# Mutations at the interface of a PYL8 minibinder

The starting design was a 73-residue, three-helix minibinder that laid its first and third helices against the abscisic acid receptor PYL8 of flowering plants.

Target sequence: MMVTNDYITVNGSGSGGFGKIEEDYIKRHHKHDVHDHQCSSSLVKHIKAPVHLVWSLVRRFDQPQKYKPFVSRCIVQGDLQIGSVREVNVKSGLPATTSTERLELLDDEEHIFGMRIVGGDHRLKIIWNFSNFISTSSSKLQNYSSIVTVHPEVIDGRPGTLVIESFVVDVPDGNTKDETCYFVEALIKCNLKSLADVSEHLAVQDRTEPIDRI

Starting design: EDDEDLEEFARERSKKFEKAFEKFEEFLEEAIAKGKTVEEIIREFRKKFGGEDEEIKAFFKVVVLEFRRERRR

In silico complex, binder last:
């Protein structure tokens, strides 16, 4: 069984498996200042939904739970503009993890969304018993920042979206860059799969409804 | 109307992820109680979770690998 992988990752130095269009978008919009103690990668997802539907989900800094599968609630202090901070909690029934995140970029014309984790507990606490939890000795998401962009494309003759998500994060002591990137990439893949599913659901609804004349 | 349908769709998707996560937690607890090695856990994980989305499987593999790292401490 060959599974077509919609994800392409590049760790460090450039284009390793991206097409020329993806490389161009990454070079223009996904620049990170990556220091020696950090790792960085970019992921690509092709979504069978028009850009405006995908962006309608990505742009909502105040409502990540609309597409991020493990978010239980999100509370935003202040206006939804650059510098706003959200508190994100994991769904009940799972070990609690919190994330305090700041909106860094929001460009509705170019479809650029950027955020930084500024606090919270990001030690891996997915534990299989609550009496003796497994917690990593260090946070997996120190100095994390990310950029998401969405771009129009055509998929099977219909409007589609190329989503690019890139990040930079500290490599914890005792970890390798590959291990750290693999962890972060796995989280992003879950979010991007969910974004695709929700967006494509919206796209099906639009196709089956009468077209607005205005 | 569209918002209500979207919210229900998102809830169903979220339930799917939660169920997969619960199944994985039970699997890991059982394997550890039986004293299985990390290599045995990975092999059995591939059999039991082969039908899950690739993204979920990748994340669960991360958890197993972190378990191995913590054992080595």
């Amino acid at each position: 069984m060959m599974v077509t992988n919609d994800y392409i990752t590049v760790n460090g130095s450039g284009s390793g498996g991206f097409g020329k269009i993806e490389e161009d978008y990454i070079k223009r919009h996904h620049k990170h200042d990556v220091h020696d103690h950090q790792c960085s990668s970019s992921l690509v997802k092709h979504i069978k939904a028009p850009v405006h539907l995908v962006w309608s989900l990505v742009r909502r800094f105040d409502q990540p739970q609309k597409y991020k599968p493990f978010v239980s609630r999100c509370i935003v202090q202040g206006d939804l503009q650059i510098g706003s901070v959200r508190e994100v909690n994991v769904k009940s029934g799972l070990p609690a993890t919190t994330s305090t995140e700041r909106l860094e970029l929001l460009d509705d014309e170019e479809h650029i969304f950027g955020m930084r984790i500024v606090g919270g507990d990001h030690r891996l606490k997915i534990i299989w018993n609550f009496s003796n939890f497994i917690s990593t000795s260090s946070s997996k998401l120190q100095n994390y920042s990310s950029i998401v962009t969405v771009h129009p494309e055509v998929i099977d003759g219909r409007p589609g979206t190329l989503v690019i998500e890139s990040f930079v994060v500290d490599v914890p002591d005792g970890n390798t860059k590959d291990e750290t990137c693999y962890f972060v990439e796995a989280l992003i893949k879950c979010n991007l799969k969910s974004l695709a599913d929700v967006s494509e659901h919206l796209a099906v609804q639009d196709r089956t409804e009468p077209i607005d004349r205005i | 109307e569209d918002d209500e349908d979207l919210e229900e769709f998102a809830r169903e998707r979220s339930k799917k992820f939660e169920k997969a996560f619960e199944k994985f937690e039970e699997f890991l607890e059982e394997a550890i109680a039986k004293g299985k090695t990390v290599e045995e856990i990975i092999r059995e994980f591939r059999k039991k979770f082969g039908g899950e989305d690739e993204e979920i499987k990748a994340f669960f593999k991360v958890v197993v690998l972190e378990f191995r790292r913590e054992r080595r401490r």

Binder helix 1 ran from target V198 and H201 past the P69–F70 loop to W128, while helix 3 covered target Y182 through K193. All structures and binding outcomes here were computed, not measured. Mutations name binder residues, and each mutant was compared with the parent sequence, the best design up to that point.

## The two contact helices

In E7M+A58E+V62A+V63T, written hereafter with arrows, V62 had rested on target Y182 and F183, and V63 on target I126, while E7 and A58 made marginal contact. The mutant was predicted to bind more avidly than the starting design and became the parent. A62 kept both aromatic partners, and the pose shifted, bringing binder F59 against target F70, F183 and C190. The smaller alanine may have let helix 3 settle closer.

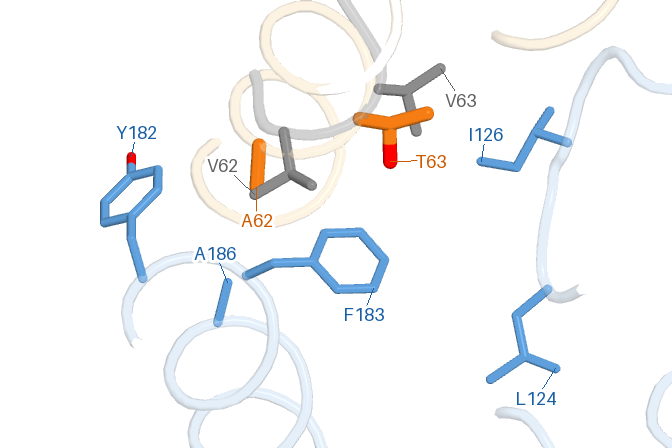
V62→A+V63→T near target I126, Y182 and F183, with old side chains gray, new ones orange and target residues blue. The close-ups each come from a single predicted structure, whose polar contacts are dashed; the text goes by what most predictions agree on, which may be fewer bonds.

D5→S+F9→L+E25→N altered D5, hydrogen-bonded to target H201 and Q205; F9, lying on target D197, V198 and H201; and E25, beside target I126. Predicted binding went down. S5 lost the hydrogen bonds and L9 no longer reached target D197, suggesting a loosened helix end.

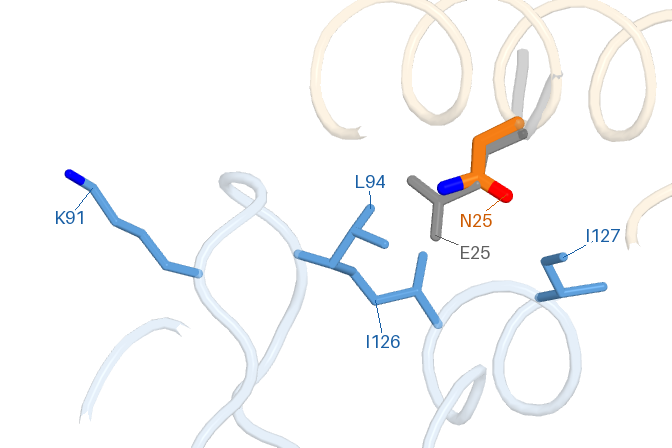
E25→N near target I126 and I127.

R13→T+F17→L+A62→I replaced residues touching target S194 and D197, P69 and F70, and Y182 and F183, respectively. The combination seemed strongly unfavorable to modelled binding. No reliable pose emerged, leaving crowding by I62 only a possibility.

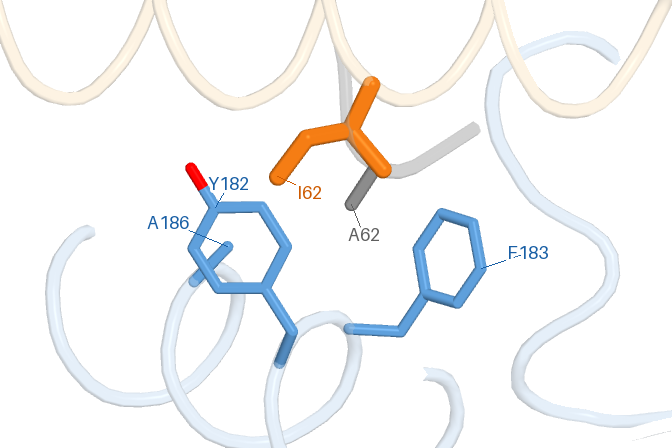
A62→I near target Y182, F183 and A186.

R13→I+F21→L removed a salt bridge to target D197 and a ring that grazed target K91 and I126. This mutant was expected to bind more avidly and was carried forward. I13 still lay against target D197, and L21 met target F70, so nonpolar packing may have outweighed the lost charge pair.

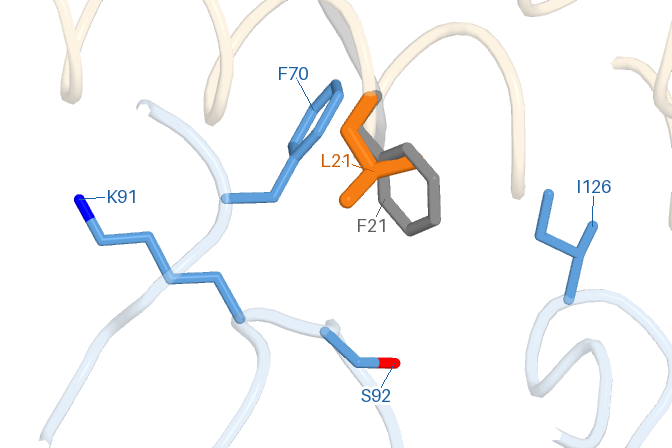
F21→L near target F70, K91 and I126.

F9→L+I32→K+E70→A changed the ring beside target D197, V198 and H201, along with residues touching target F130 and T136, respectively. The prediction was for weaker binding. L9 slid toward target L202, while K32 and A70 held no lasting contact. Reduced packing at both ends of helix 1 was a plausible cause.

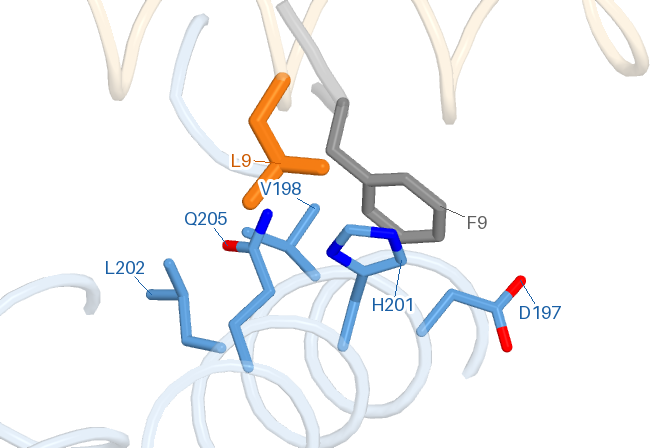
F9→L near target V198, H201 and L202.

In D2→W+F17→R+F24→W+E55→W, D2 and F24 had lacked stable partners, F17 had touched target P69, F70 and C190, and E55 target Y7, K189, C190 and K193. The set appeared highly unfavorable to computed binding. The complex could not be placed reliably; a buried charge at binder position 17 or excess bulk at 55 might have contributed.

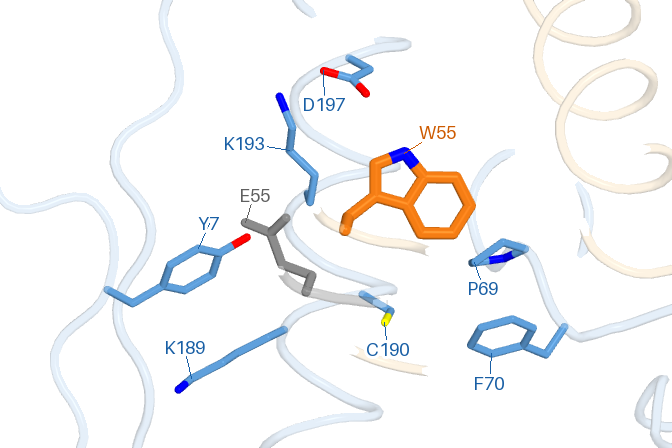
E55→W near target Y7, K189, C190 and K193.

## Helix 3 and the target's F183–K193 surface

F59→L+E70→T replaced a ring nestled among target F70, F183, A186, L187 and C190, and a glutamate beside target T136. The mutant was predicted to bind about as well as the parent sequence, which was retained. L59 kept all those partners except target F183, suggesting that aromaticity was unnecessary.

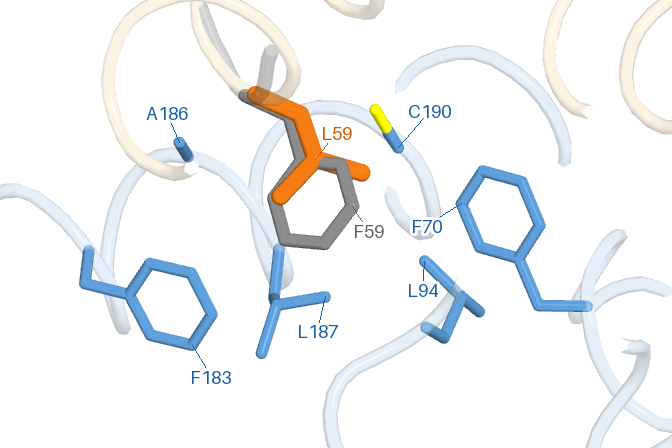
F59→L near target F70, A186, L187 and C190.

I56→L+F59→S+R69→K changed the same ring, an isoleucine skimming target C190 and an arginine paired with target E179. Computed binding fell sharply. No dependable pose was obtained, but a small polar serine would probably leave the hydrophobic site unfilled.

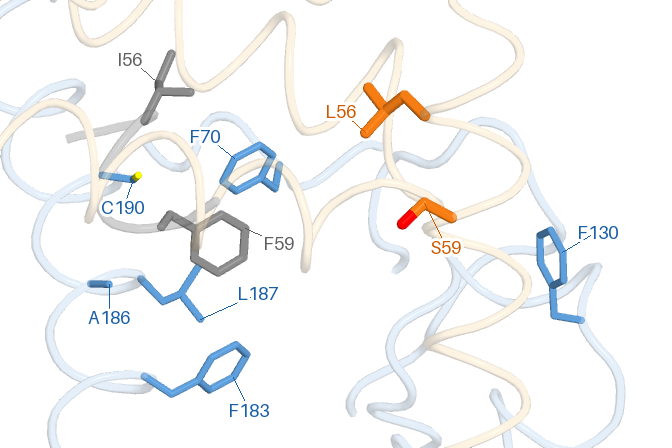
F59→S+I56→L, laid onto the parent's pose, near target F70, F183 and C190.

In E55→Q+K61→Q, E55 had hydrogen-bonded to target Y7 beside target K189 and K193, and K61 had brushed target Y182. The pair seemed unfavorable to predicted binding. Q61 gained a hydrogen bond to target Y182, but Q55 lost contact with target Y7, perhaps leaving a polar group poorly satisfied.

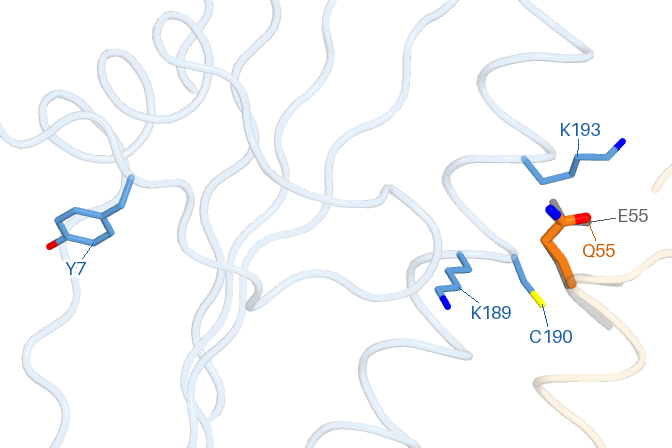
E55→Q near target Y7, K189 and K193.

E55→V+F59→L+E66→L revisited that glutamate and the ring in the hydrophobic site, and changed E66, which lay on target F183. The mutant was expected to bind more avidly and became the parent. V55 and L59 preserved the earlier packing, while L66 added target E179 and a backbone hydrogen bond to target N175. Since F59→L had appeared in a neutral mutant, the gain probably came from making one or both glutamates nonpolar.

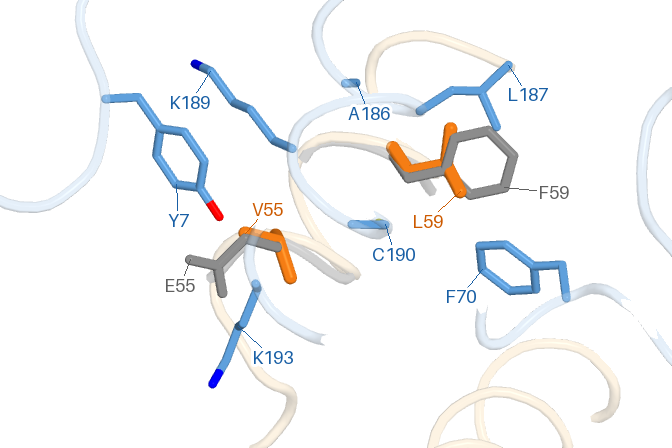
F59→L+E55→V near target F70, L187, C190 and K193.

## The target's loops and Y182

E18→V+L21→M+K61→H replaced residues touching target K91, L94 and, lightly, Y182. Predicted binding rose, and all three mutations were kept. V18 contacted target F70, K91 and S92, M21 reached target F70 and G93, and H61 lay against target Y182 with a hydrogen bond. Fuller coverage of these target aromatics may explain the gain.

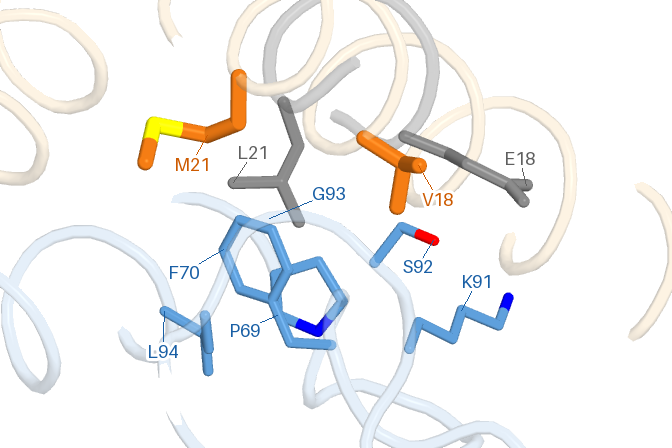
E18→V+L21→M near target F70, K91, S92 and G93.

D2→P+F17→A changed an unengaged aspartate and a ring spanning target P69, F70, C190 and K193. The pair seemed inconsequential for modelled binding and was not adopted. A17 retained only target F70; the contacts did not explain why this cost so little.

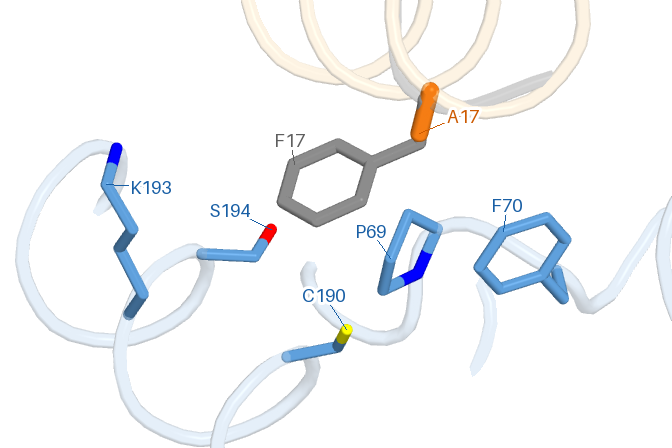
F17→A near target P69, F70, C190 and K193.

In E25→A+F60→M+R69→S, E25 had hydrogen-bonded to the backbone of target G93, F60 had no regular partner, and R69 had run along target N132–I134. Predicted binding roughly matched that of the parent sequence, which stayed. A25 lost its hydrogen bond and S69 disengaged, implying that these loop contacts added little.

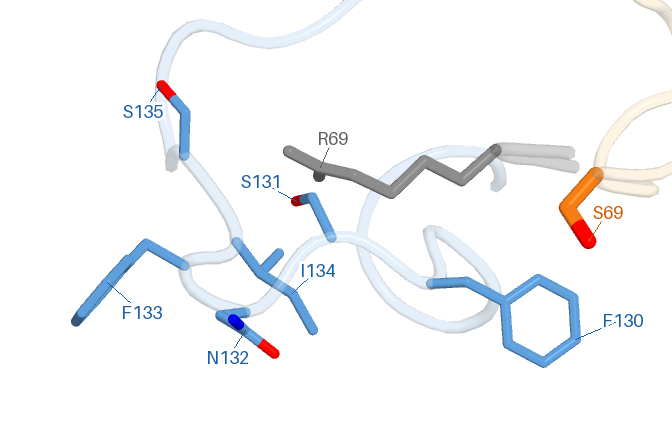
R69→S near target N132, F133 and I134.

A62→Y+R68→L replaced the alanine facing target Y182 and F183 and an arginine salt-bridged to target E179. Computed binding dropped steeply. Y62 still touched both rings, but L68 disengaged, and binder L28, V38 and I41 left target F133. Bulk at position 62 may have wedged the surfaces apart, although the lost salt bridge could also have mattered.

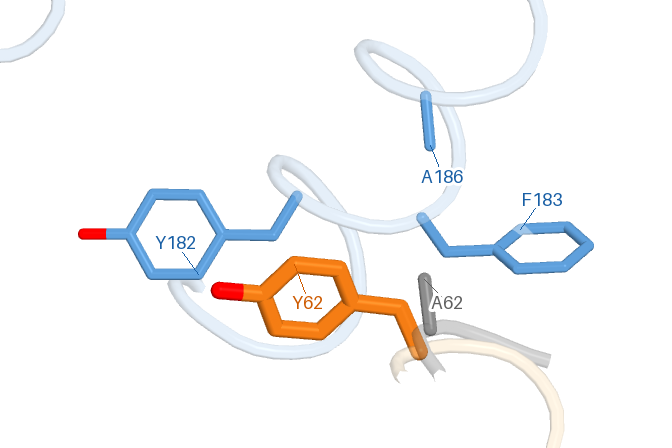
A62→Y near target Y182, F183 and A186.

## The ends of helix 1 and the binder's tail

In A10→T+I32→K, A10 had grazed target Q65, K66 and V198, and I32 had rested on target F130 and F133. The pair appeared unfavorable to predicted binding. T10 hydrogen-bonded to the backbone of target K66, but K32 made only glancing contact and the pose moved. Lysine probably suited the aromatic patch poorly.

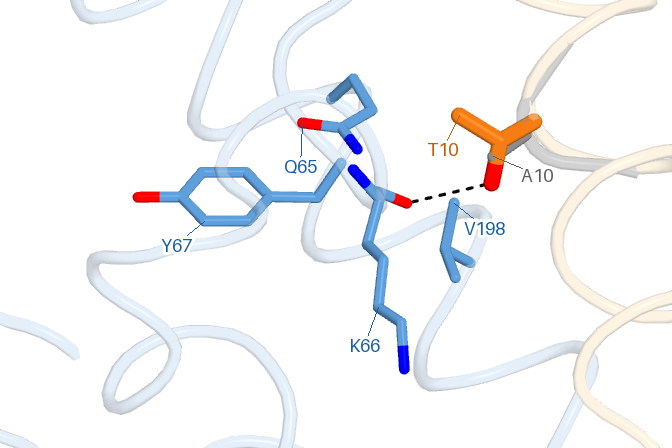
A10→T near target Q65, K66 and V198.

F17→A+E25→I+R69→K altered residues on the target's P69–F70 loop, G93 and W128, and N132–I134, respectively. The mutant was expected to bind about as well as the parent sequence and was set aside. A17 again kept only target F70, I25 met target I126, and K69 spread along target S131–S135. The tail's extra contacts apparently brought no net benefit.

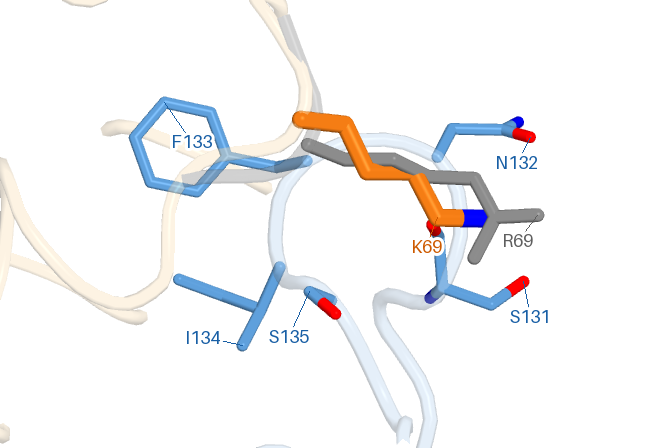
R69→K near target S131 through S135.

F9→G+F60→L removed the ring on target V198 and H201 and changed the unengaged F60. Predicted binding was far lower. G9 scarcely reached target V198, the pose shifted, and binder V18 and M21 left target F70. Glycine may have both removed an anchor and destabilized the helix.

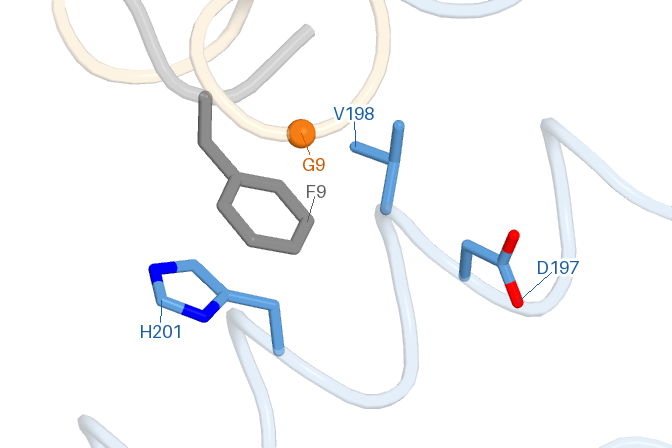
F9→G near target D197, V198 and H201.

In M7→F+A10→S+E22→R+F67→D, M7 and A10 had adjoined target Q65 and K66, E22 had touched target S92, and F67 had sat among target P95, L124, I134, K140 and F183. The set seemed strongly unfavorable to computed binding. R22 and D67 disengaged and the binder moved. Placing a carboxylate in the largely hydrophobic site of F67 was a likely cause, though it was not tested alone.

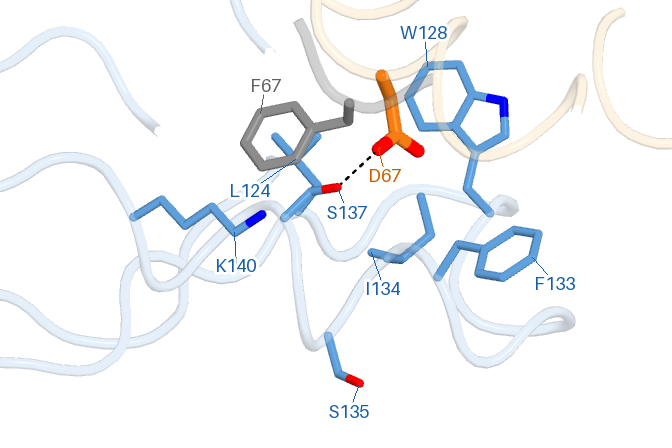
F67→D near target L124, I134, S135 and K140.

## The whole interface

The best design carried E7→M+R13→I+E18→V+F21→M+E55→V+A58→E+F59→L+K61→H+V62→A+V63→T+E66→L. It was predicted to bind far better than the starting design, through a confidently modelled interface.

Final sequence: EDDEDLMEFAREISKKFVKAMEKFEEFLEEAIAKGKTVEEIIREFRKKFGGEDEVIKELFHATVLLFRRERRR

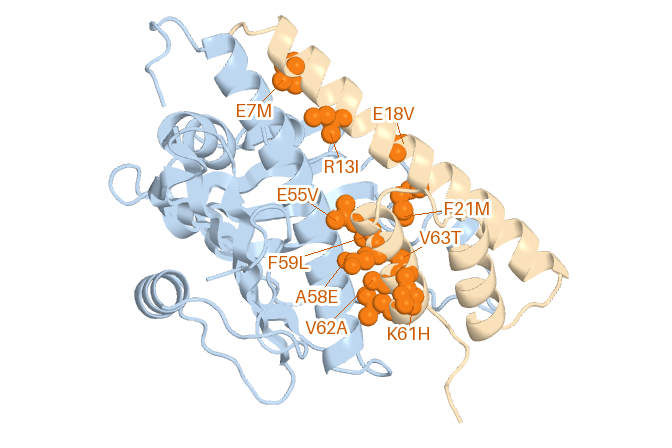
The final complex, with the target pale blue, the binder pale orange and side chains that differ from the start as orange spheres.

The predictions favored a mostly nonpolar face on binder helix 3: valine at 55, leucine or phenylalanine at 59 against target F70 and L187, a small alanine at 62 against target Y182 and F183, leucine at 66, and phenylalanine at 67 beside target L124 and I134. Histidine at 61 supplied a hydrogen bond to target Y182. On binder helix 1, they favored F9 against target V198 and H201, isoleucine at 13, nonpolar residues at 18 and 21 around target F70, and I32 on target F130 and F133.

Because mutations came in groups, these preferences remain inferences. Binder position 17 tolerated alanine, and 25 and 69 accepted varied side chains. The predictions disfavored mutants that enlarged position 62, shrank 9, or placed serine at 59, lysine at 32 or aspartate at 67.